# Reshaping a nanobody against a Spiroplasma ribonuclease P protein

A lone methionine stands out in this site on the ribonuclease P protein component from Spiroplasma. It lies on a strand, in a surface that also includes aromatic residues, a stretch of helix and positively charged loops.

Target sequence: MKKKYRLLKNYQFEKLIVNGKYVSNQEFFIYYFYRNDKGTIRVGISVPKKRVNKAFIRNKIKRQIKHMLNDVKKEWSIDIVVMVKKNYLNNDYNTNKISLLNLLKKVSMKEENK

Starting nanobody (VHH) sequence: QLQLVESGGGLVQPGGSLRLSCEASGFNFEDARMGWYRQAPGKQRELVAYIILNDYAGYADSVKGRFTISRDNAKNTVYLQMNSLRPEDTAIYYCAKRDSGYDSERTDYWGKGTPVTVSS

Modelled complex:
């Protein structure tokens, strides 16, 4: 795994959840904030214990999402938190990856329409 | 039609407790970020607590350890348990739903509020 992104620190995660914009679909909530610097993407991943109570499954999901994020190249000055919803568990890896990447496309600064 | 109805406010002595309730309708409650705000006379509305997906809750520093937010998805209801109340907690308390938006000017939707007075 090649680390092109940084993990959010806890206080950054909290500020993003409180103040950030978000998008969602059936598999994910994504909170986001553009930083207007020339840095790299910073990422938080949340797999709620109440939805996935076995730790090894939560860790598997986090590894899967980290793998999906390898296809997001950037030098992208953005903070995001990816929160997993229960429908994630009903899909295979590729379906969830397409879902995540489509949702990140919506986070793009280019178009906010419909 | 989106509706947020708060209840449970009132007059209480310092050190006392109140439990606020907020019944919600008109949106997918289970997925919504819900929260409580408060506004004292002459002050700006401030975030008190929020809850996301039943799993992640956060609190303003001034209420940590004294207030607890919770939600019951079966009843479409958000609660704020307020313990060890102080006079500075006196305010109108508003239940809020965070709007999902790409626009930084979008604000939370909130109800009419329920007044809380903490007075000796």
């Amino acid at each position: 795994m090649k680390k092109k992104y940084r993990l959010l620190k806890n206080y950054q995660f909290e500020k993003l959840i409180v103040n950030g914009k978000y998008v969602s679909n059936q598999e994910f909530f994504i909170y986001y904030f553009y930083r207007n610097d020339k840095g790299t993407i910073r990422v938080g991943i949340s797999v709620p214990k109440k939805r996935v109570n076995k730790a090894f499954i939560r860790n598997k999901i986090k590894r899967q999402i980290k793998h999906m994020l390898n296809d997001v190249k950037k030098e992208w000055s953005i903070d995001i938190v990816v929160m997993v919803k229960k429908n994630y568990l009903n899909n295979d890896y590729n379906t969830n990856k397409i879902s995540l990447l489509n949702l990140l496309k919506k986070v793009s600064m280019k178009e906010e329409n419909k | 039609q989106l509706q947020l109805v708060e209840s449970g406010g009132g007059l209480v002595q310092p050190g006392g407790s109140l439990r606020l309730s907020c019944e919600a309708s008109g949106f997918n409650f289970e997925d919504a970020r819900m929260g409580w705000y408060r506004q004292a006379p002459g002050k700006q509305r401030e975030l008190v607590a929020y809850i996301i997906l039943n799993d992640y809750a956060g609190y303003a520093d001034s209420v940590k350890g004294r207030f607890t937010i919770s939600r019951d998805n079966a009843k479409n209801t958000v609660y704020l348990q307020m313990n060890s109340l102080r006079p500075e907690d006196t305010a109108i308390y508003y239940c809020a739903k965070r709007d999902s938006g790409y626009d930084s000017e979008r604000t939370d939707y909130w109800g009419k509020g329920t007044p809380v007075t903490v007075s000796s």

All structures and binding effects described here were inferred by computation, and none was observed experimentally. Each variant was made from the baseline, meaning the best design up to that point. Numbering is sequential along each chain and follows no antibody scheme. Substitutions always belong to the nanobody.

## 1. R33->L/Y102->N/D103->E

This variant, altered in CDR1 and CDR3, underperformed the starting design in silico. Neither molecule could be placed reliably on the target, so contacts could not explain the loss.

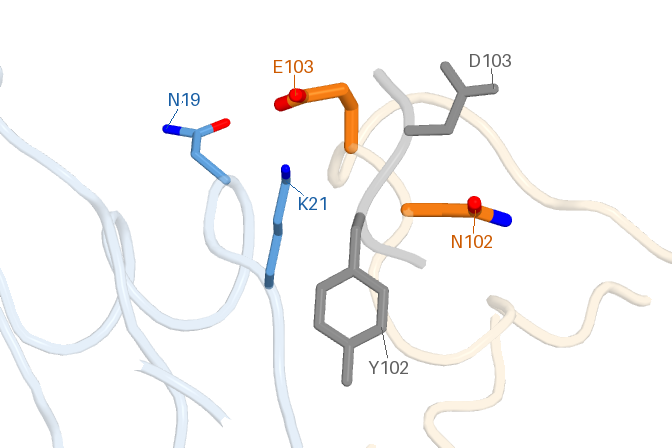
Y102->N/D103->E near target N19 and K21, with the old binder laid onto the new pose, old side chains in gray, new ones in orange and target residues in blue. These views use one predicted model apiece and draw its polar contacts as dashes; the discussion ignores those that don't recur across predictions.

## 2. I52->V

Shortening this CDR2 side chain was predicted to be helpful, and the variant became the baseline. The nanobody now had a well-defined placement, with V52 resting against target I17 in the helix and Y31 on a strand. Valine keeps isoleucine's branched, nonpolar character with one carbon fewer, and may have fitted better between the two.

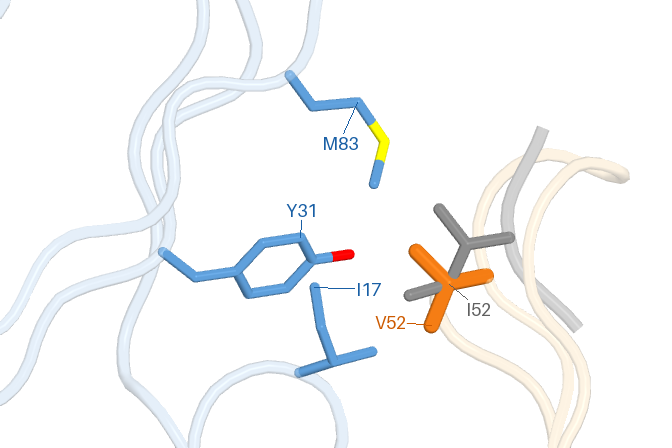
I52->V beside target I17, Y31 and M83.

## 3. D99->V

Valine at this CDR3 position was predicted to be harmless but brought no gain, so it was not kept. D99 had only grazed target Y22, and V99 similarly brushed target G20. Such a peripheral side chain probably made little use of either charge or hydrophobicity.

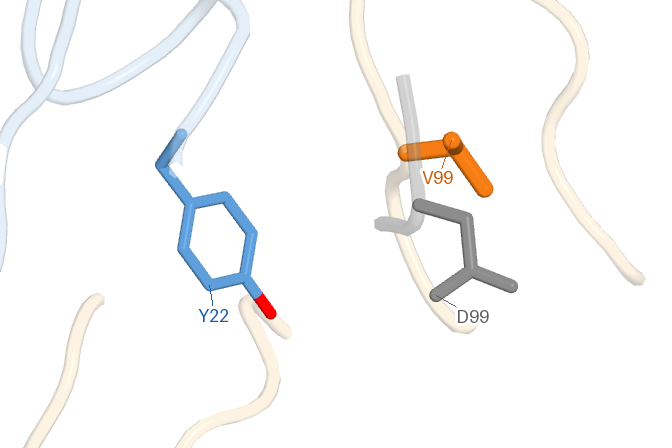
D99->V near target Y22.

## 4. Y56->F

Removing the hydroxyl from this CDR2 tyrosine produced a predicted loss. Y56 had lain against F13, E14 and I17 of the target helix, whereas the variant had no dependable placement. Since phenylalanine retains the ring, the polar tip appeared to matter, although no hydrogen bond was identified to explain why.

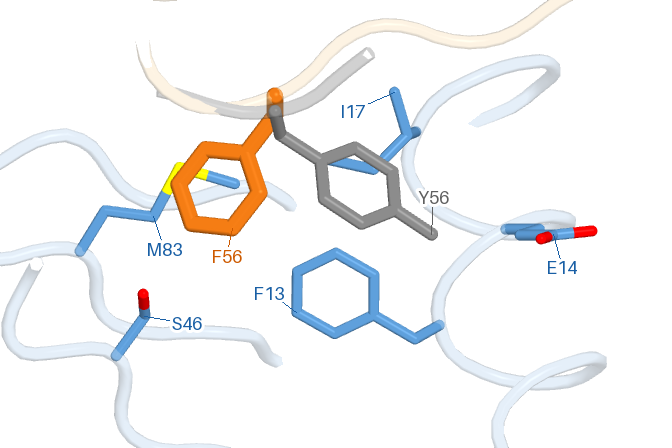
Y56->F with target F13, E14, I17, S46 and M83.

## 5. Y102->P

Proline at this CDR3 position was predicted to be harmful. Y102 had leaned on target N19, and after the substitution the binding geometry became uncertain. Proline removes a backbone hydrogen-bond donor and restricts the loop's shape, either of which might have mattered here.

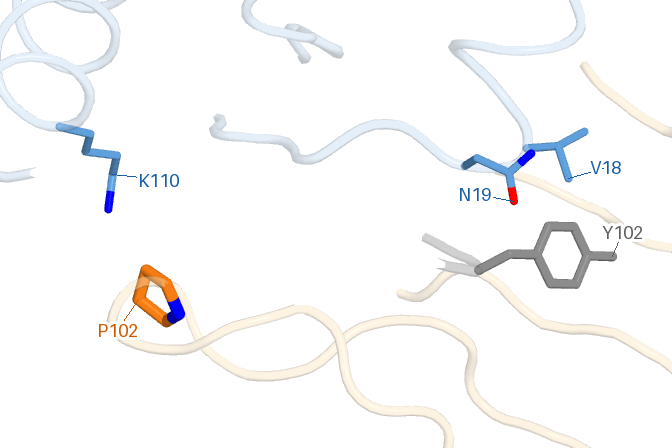
Y102->P, with the variant laid onto the earlier design's pose, near target V18, N19 and K110.

## 6. Y50->F/L53->I/Y102->T

Together, these substitutions underperformed in silico. In the baseline, CDR2 residue Y50 met target V18, L53 covered target F29 and M83, and Y102 contacted target N19. The variant could not be positioned with confidence, and the loss could not be assigned to any one substitution.

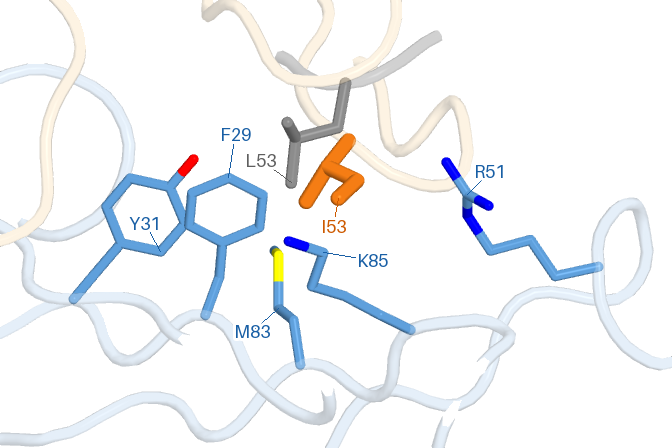
L53->I among target F29, Y31, R51, M83 and K85.

## 7. R33->L/L53->W/G101->L

This combination brought a large predicted loss. R33 had hydrogen-bonded to the backbone of target I17, V18 and G20 while lying against V18 and Y22. L53 had supplied nonpolar contact, and G101 had shared a backbone hydrogen bond with target N19.

No reliable complex emerged for the variant. Leucine cannot reproduce arginine's side-chain hydrogen bonds, and the extra bulk at 53 and 101 may have crowded the interface, but these effects were not separated.

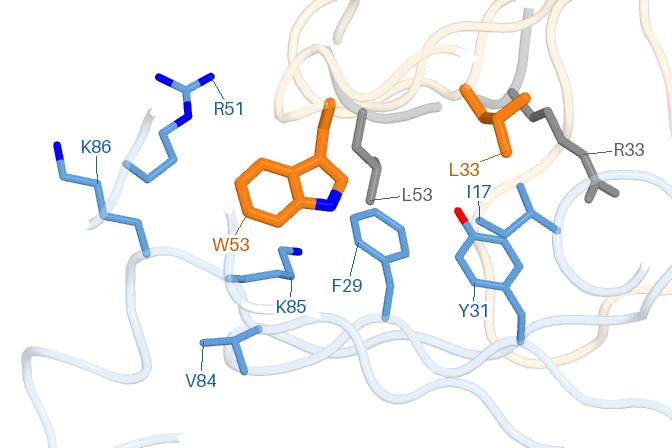
R33->L/L53->W with target I17, F29, Y31, R51, V84, K85 and K86.

## 8. R33->K/G101->L/Y102->I

These substitutions were predicted to be strongly harmful. All three original residues had engaged the target around the end of its helix, between I17 and Y22, and the variant's placement was unresolved. Lysine preserves arginine's charge but lacks its flat array of hydrogen-bond donors. Keeping that charge was evidently not enough alongside the two CDR3 changes.

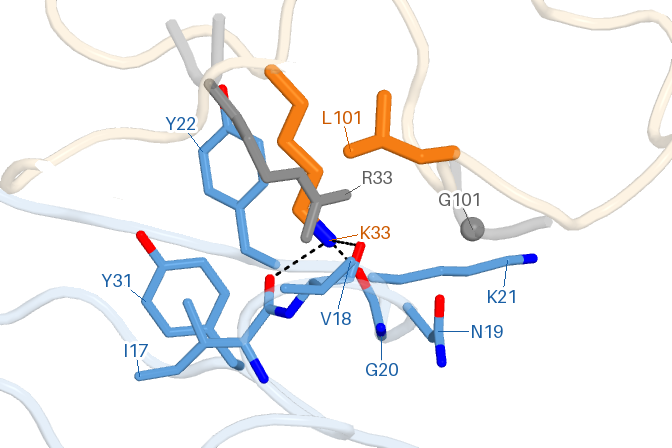
R33->K/G101->L beside target I17 through Y22, and Y31.

## 9. N54->Q/Y56->N/R98->I

The variant underperformed by a wide margin in silico. Previously, the backbone of N54 had hydrogen-bonded to target K50, Y56 had covered part of the target helix, and R98 had skimmed target V18 and N19. No trustworthy arrangement replaced these contacts. Losing the tyrosine plausibly contributed, given variant 4, though its share was unknown.

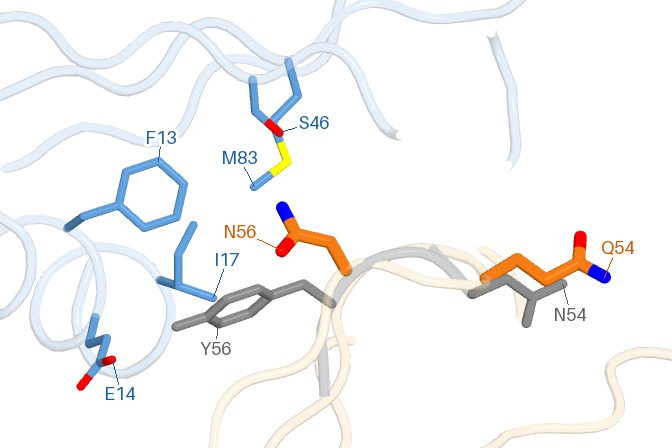
Y56->N/N54->Q with target F13, E14, I17, S46 and M83.

## 10. R33->P

Proline in CDR1 gave a predicted gain and was carried forward with V52. Arginine's hydrogen bonds to the target backbone disappeared, and P33 settled against target Y22 and F29. The nanobody shifted, bringing framework L47 onto target V18, Y50 onto target I17 and V52 onto target F29, while Y102 left target N19.

Proline's compact ring suits aromatic surfaces, and the new nonpolar contacts probably outweighed the lost bonds. Leucine and lysine had been tried here only in combinations, so their results had never established that arginine was required.

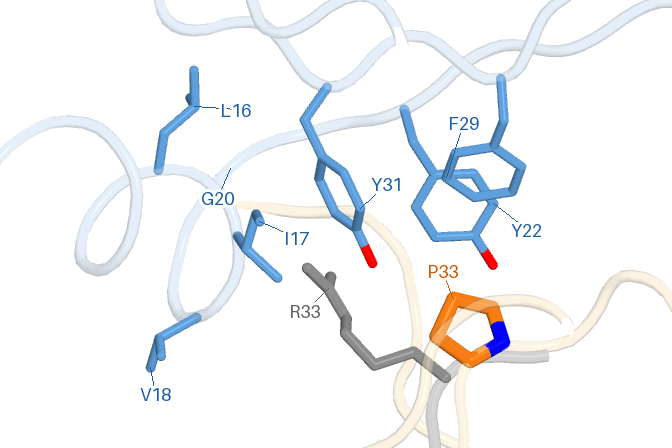
R33->P among target L16, I17, V18, G20, Y22, F29 and Y31.

## 11. D55->Y/Y102->G/S104->T

This variant outperformed the baseline in silico and replaced it. In CDR2, D55 had touched target P48 and formed a salt bridge with target R51. Y55 instead lay along target S46, V47 and P48 and hydrogen-bonded to the backbone of S46 and V84. Tyrosine can provide both a broad surface and a polar anchor in this way.

Position 102 remained at the fringe of target K21, and position 104 made no lasting contact before or after. Y55 was thus the likeliest contributor, though it was not tested alone.

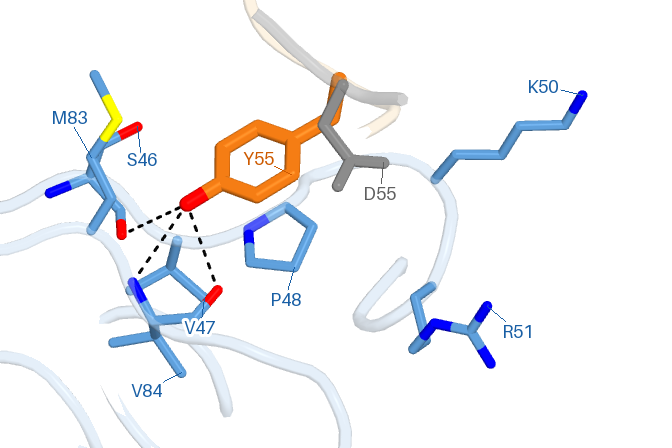
D55->Y with target S46, V47, P48, K50, R51, M83 and V84.

## 12. S100->G

Removing this CDR3 side chain was neutral in silico, and the baseline stayed unchanged. S100 had contacted target K21 and Y22 and hydrogen-bonded to the latter's backbone. G100 bonded to Y22 through its own backbone, which may have made the serine dispensable.

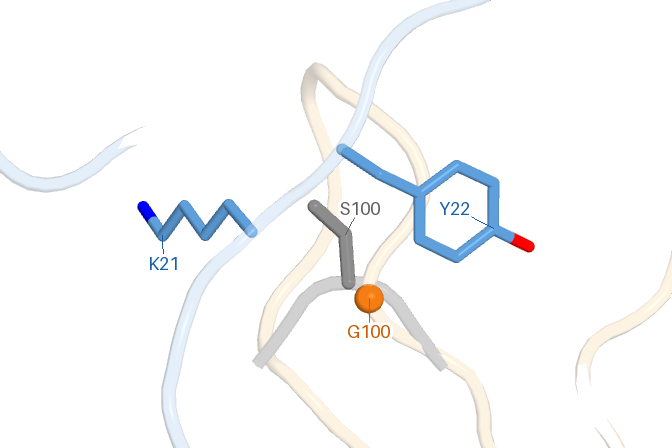
S100->G beside target K21 and Y22.

## 13. R98->G

Glycine at this CDR3 position caused a large predicted loss. R98 had hydrogen-bonded to the backbone of target V18, whereas G98 only brushed target Y22. Elsewhere, Y55 lost its bond to target S46 and its contact with V47, and S100 lost its bond to target Y22.

New contacts from D31, P33 and D99 to target S24, Y31 and K21, respectively, did not compensate. The long arginine may have held the nanobody in an orientation that served both CDR2 and CDR3.

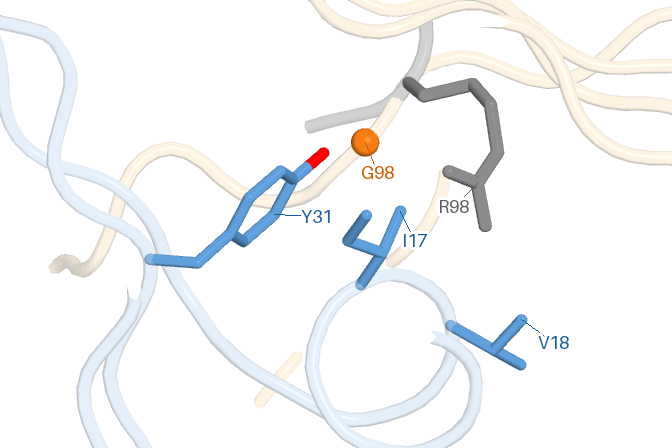
R98->G near target I17, V18 and Y31.

## 14. D31->I/Y55->F/D99->P

The combination was predicted to be very harmful. D31 in CDR1 gave up a salt bridge with target K85, and I31 met target Y22 instead. F55, lacking a hydroxyl, lost the bonds to target S46 and V84 and sat against P48, K50 and R51. P99 contacted target K21.

As the nanobody shifted, P33 reached target Y31 and R98 engaged target N19 and G20, while S100 lost its bond to target Y22. Trading specific polar anchors for nonpolar contact probably hurt, but no single substitution was isolated.

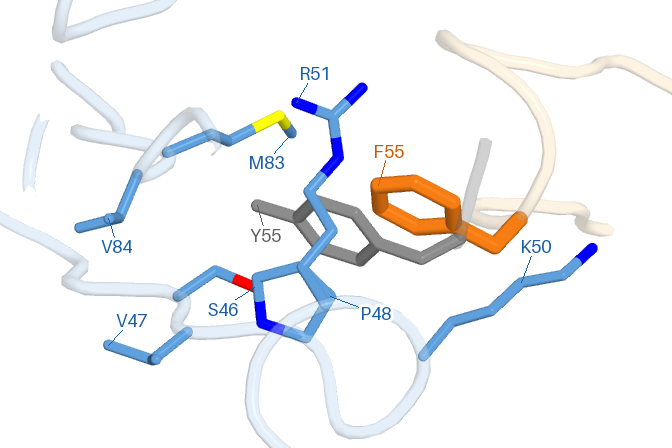
Y55->F with target S46, V47, P48, K50, R51, M83 and V84.

## 15. L53->I

Exchanging leucine for its isomer gave a large predicted loss. L53 had nestled against target F29 and K85, but I53 scarcely reached target V84. Nearby Y55 lost both its bonds to the target backbone and its contact with V47. Isoleucine branches closer to the main chain, which may have disturbed the seating of CDR2 despite the unchanged size.

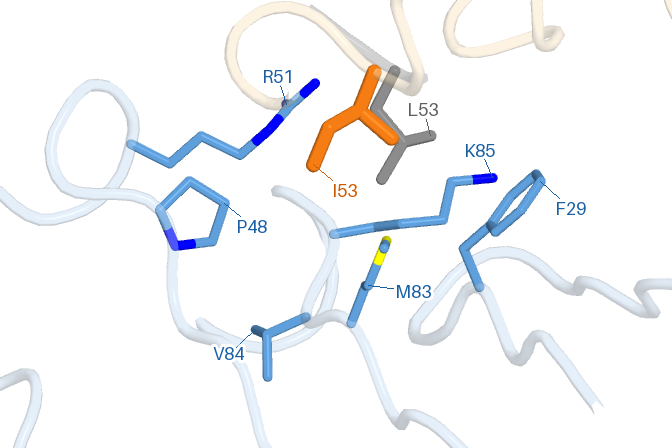
L53->I among target F29, P48, R51, M83, V84 and K85.

## 16. L53->T/Y55->N/R98->E

This variant underperformed severely in silico. It had no convincing placement to replace the nonpolar contacts of L53 or the bonds from Y55 and R98 to the target backbone. Threonine branches early like isoleucine, asparagine lacks tyrosine's reach, and glutamate's carboxylate cannot donate a hydrogen bond. Any of these could have contributed.

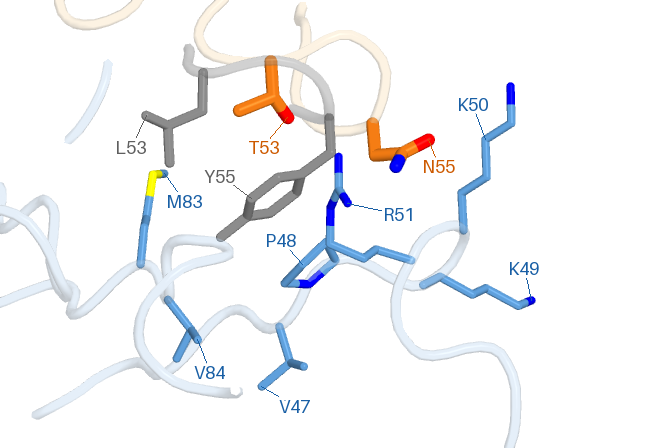
Y55->N/L53->T, with the variant laid onto the earlier design's pose, near target V47 through R51, M83 and V84.

## 17. N54->D/D99->T/S100->G

These substitutions were predicted to be helpful, and all were kept. N54 had no persistent target contact in the baseline, whereas D54 formed a salt bridge with target R51, the former partner of D55. T99 stayed marginal to target Y22, and G100 retained only light contact with target K21 and Y22.

Earlier single substitutions at 99 and 100 had been neutral. That pointed toward the new charge pair as the source of the gain, without proving it.

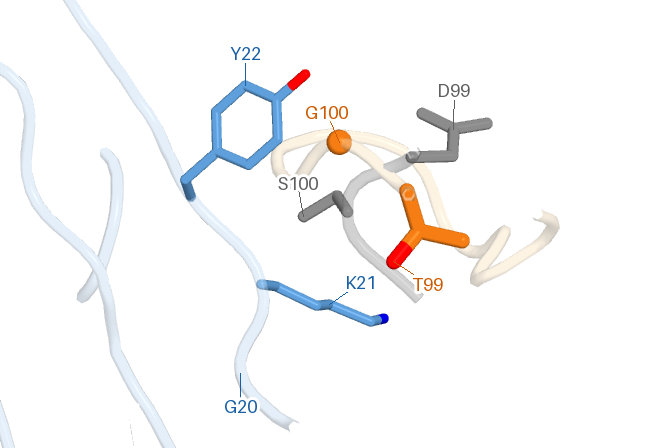
S100->G/D99->T beside target G20, K21 and Y22.

## What this target wants from a binder

Variant 17 was the best design overall, far outperforming the start in silico and giving a confidently predicted interface. It carried R33->P/I52->V/N54->D/D55->Y/D99->T/S100->G/Y102->G/S104->T.

Final sequence: QLQLVESGGGLVQPGGSLRLSCEASGFNFEDAPMGWYRQAPGKQRELVAYIVLDYYAGYADSVKGRFTISRDNAKNTVYLQMNSLRPEDTAIYYCAKRTGGGDTERTDYWGKGTPVTVSS

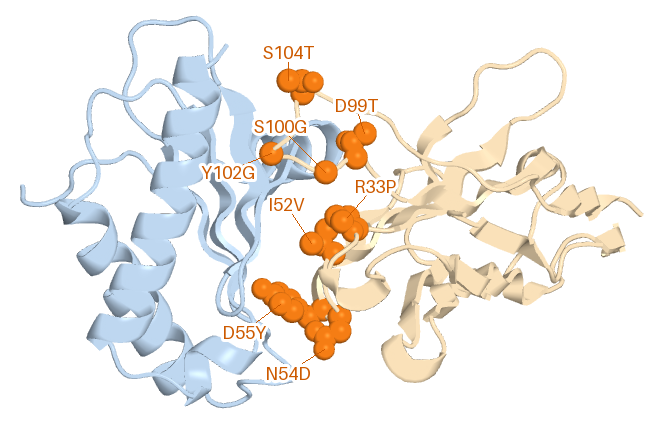
The whole final complex, with the target in pale blue, the binder in pale orange and side chains that differ from the start as orange spheres.

The predictions favored a closely fitted nonpolar center, built mainly from CDR2. On the target's strands, a compact proline at binder position 33 met Y22 and F29, valine at 52 met F29, Y31 and M83, and leucine at 53 spanned F29 and the loop residue K85. Binder L47, Y50 and Y56 together covered target F13, I17 and V18 on the helix.

Around that center, the predictions favored long hydrogen-bonding side chains that reached the target backbone: tyrosine at 55 for target S46 and V84, and arginine at 98 for target V18. Aspartates at binder positions 31 and 54 complemented target K85 and R51. Binder positions 99 and 100 were more tolerant.

The clearest substitutions to avoid were L53->I, Y56->F and R98->G, each predicted to be harmful alone. Combinations that removed Y55 also fared badly. Even conservative exchanges called for care on this surface, where a relocated branch or a missing hydroxyl was enough for a predicted loss.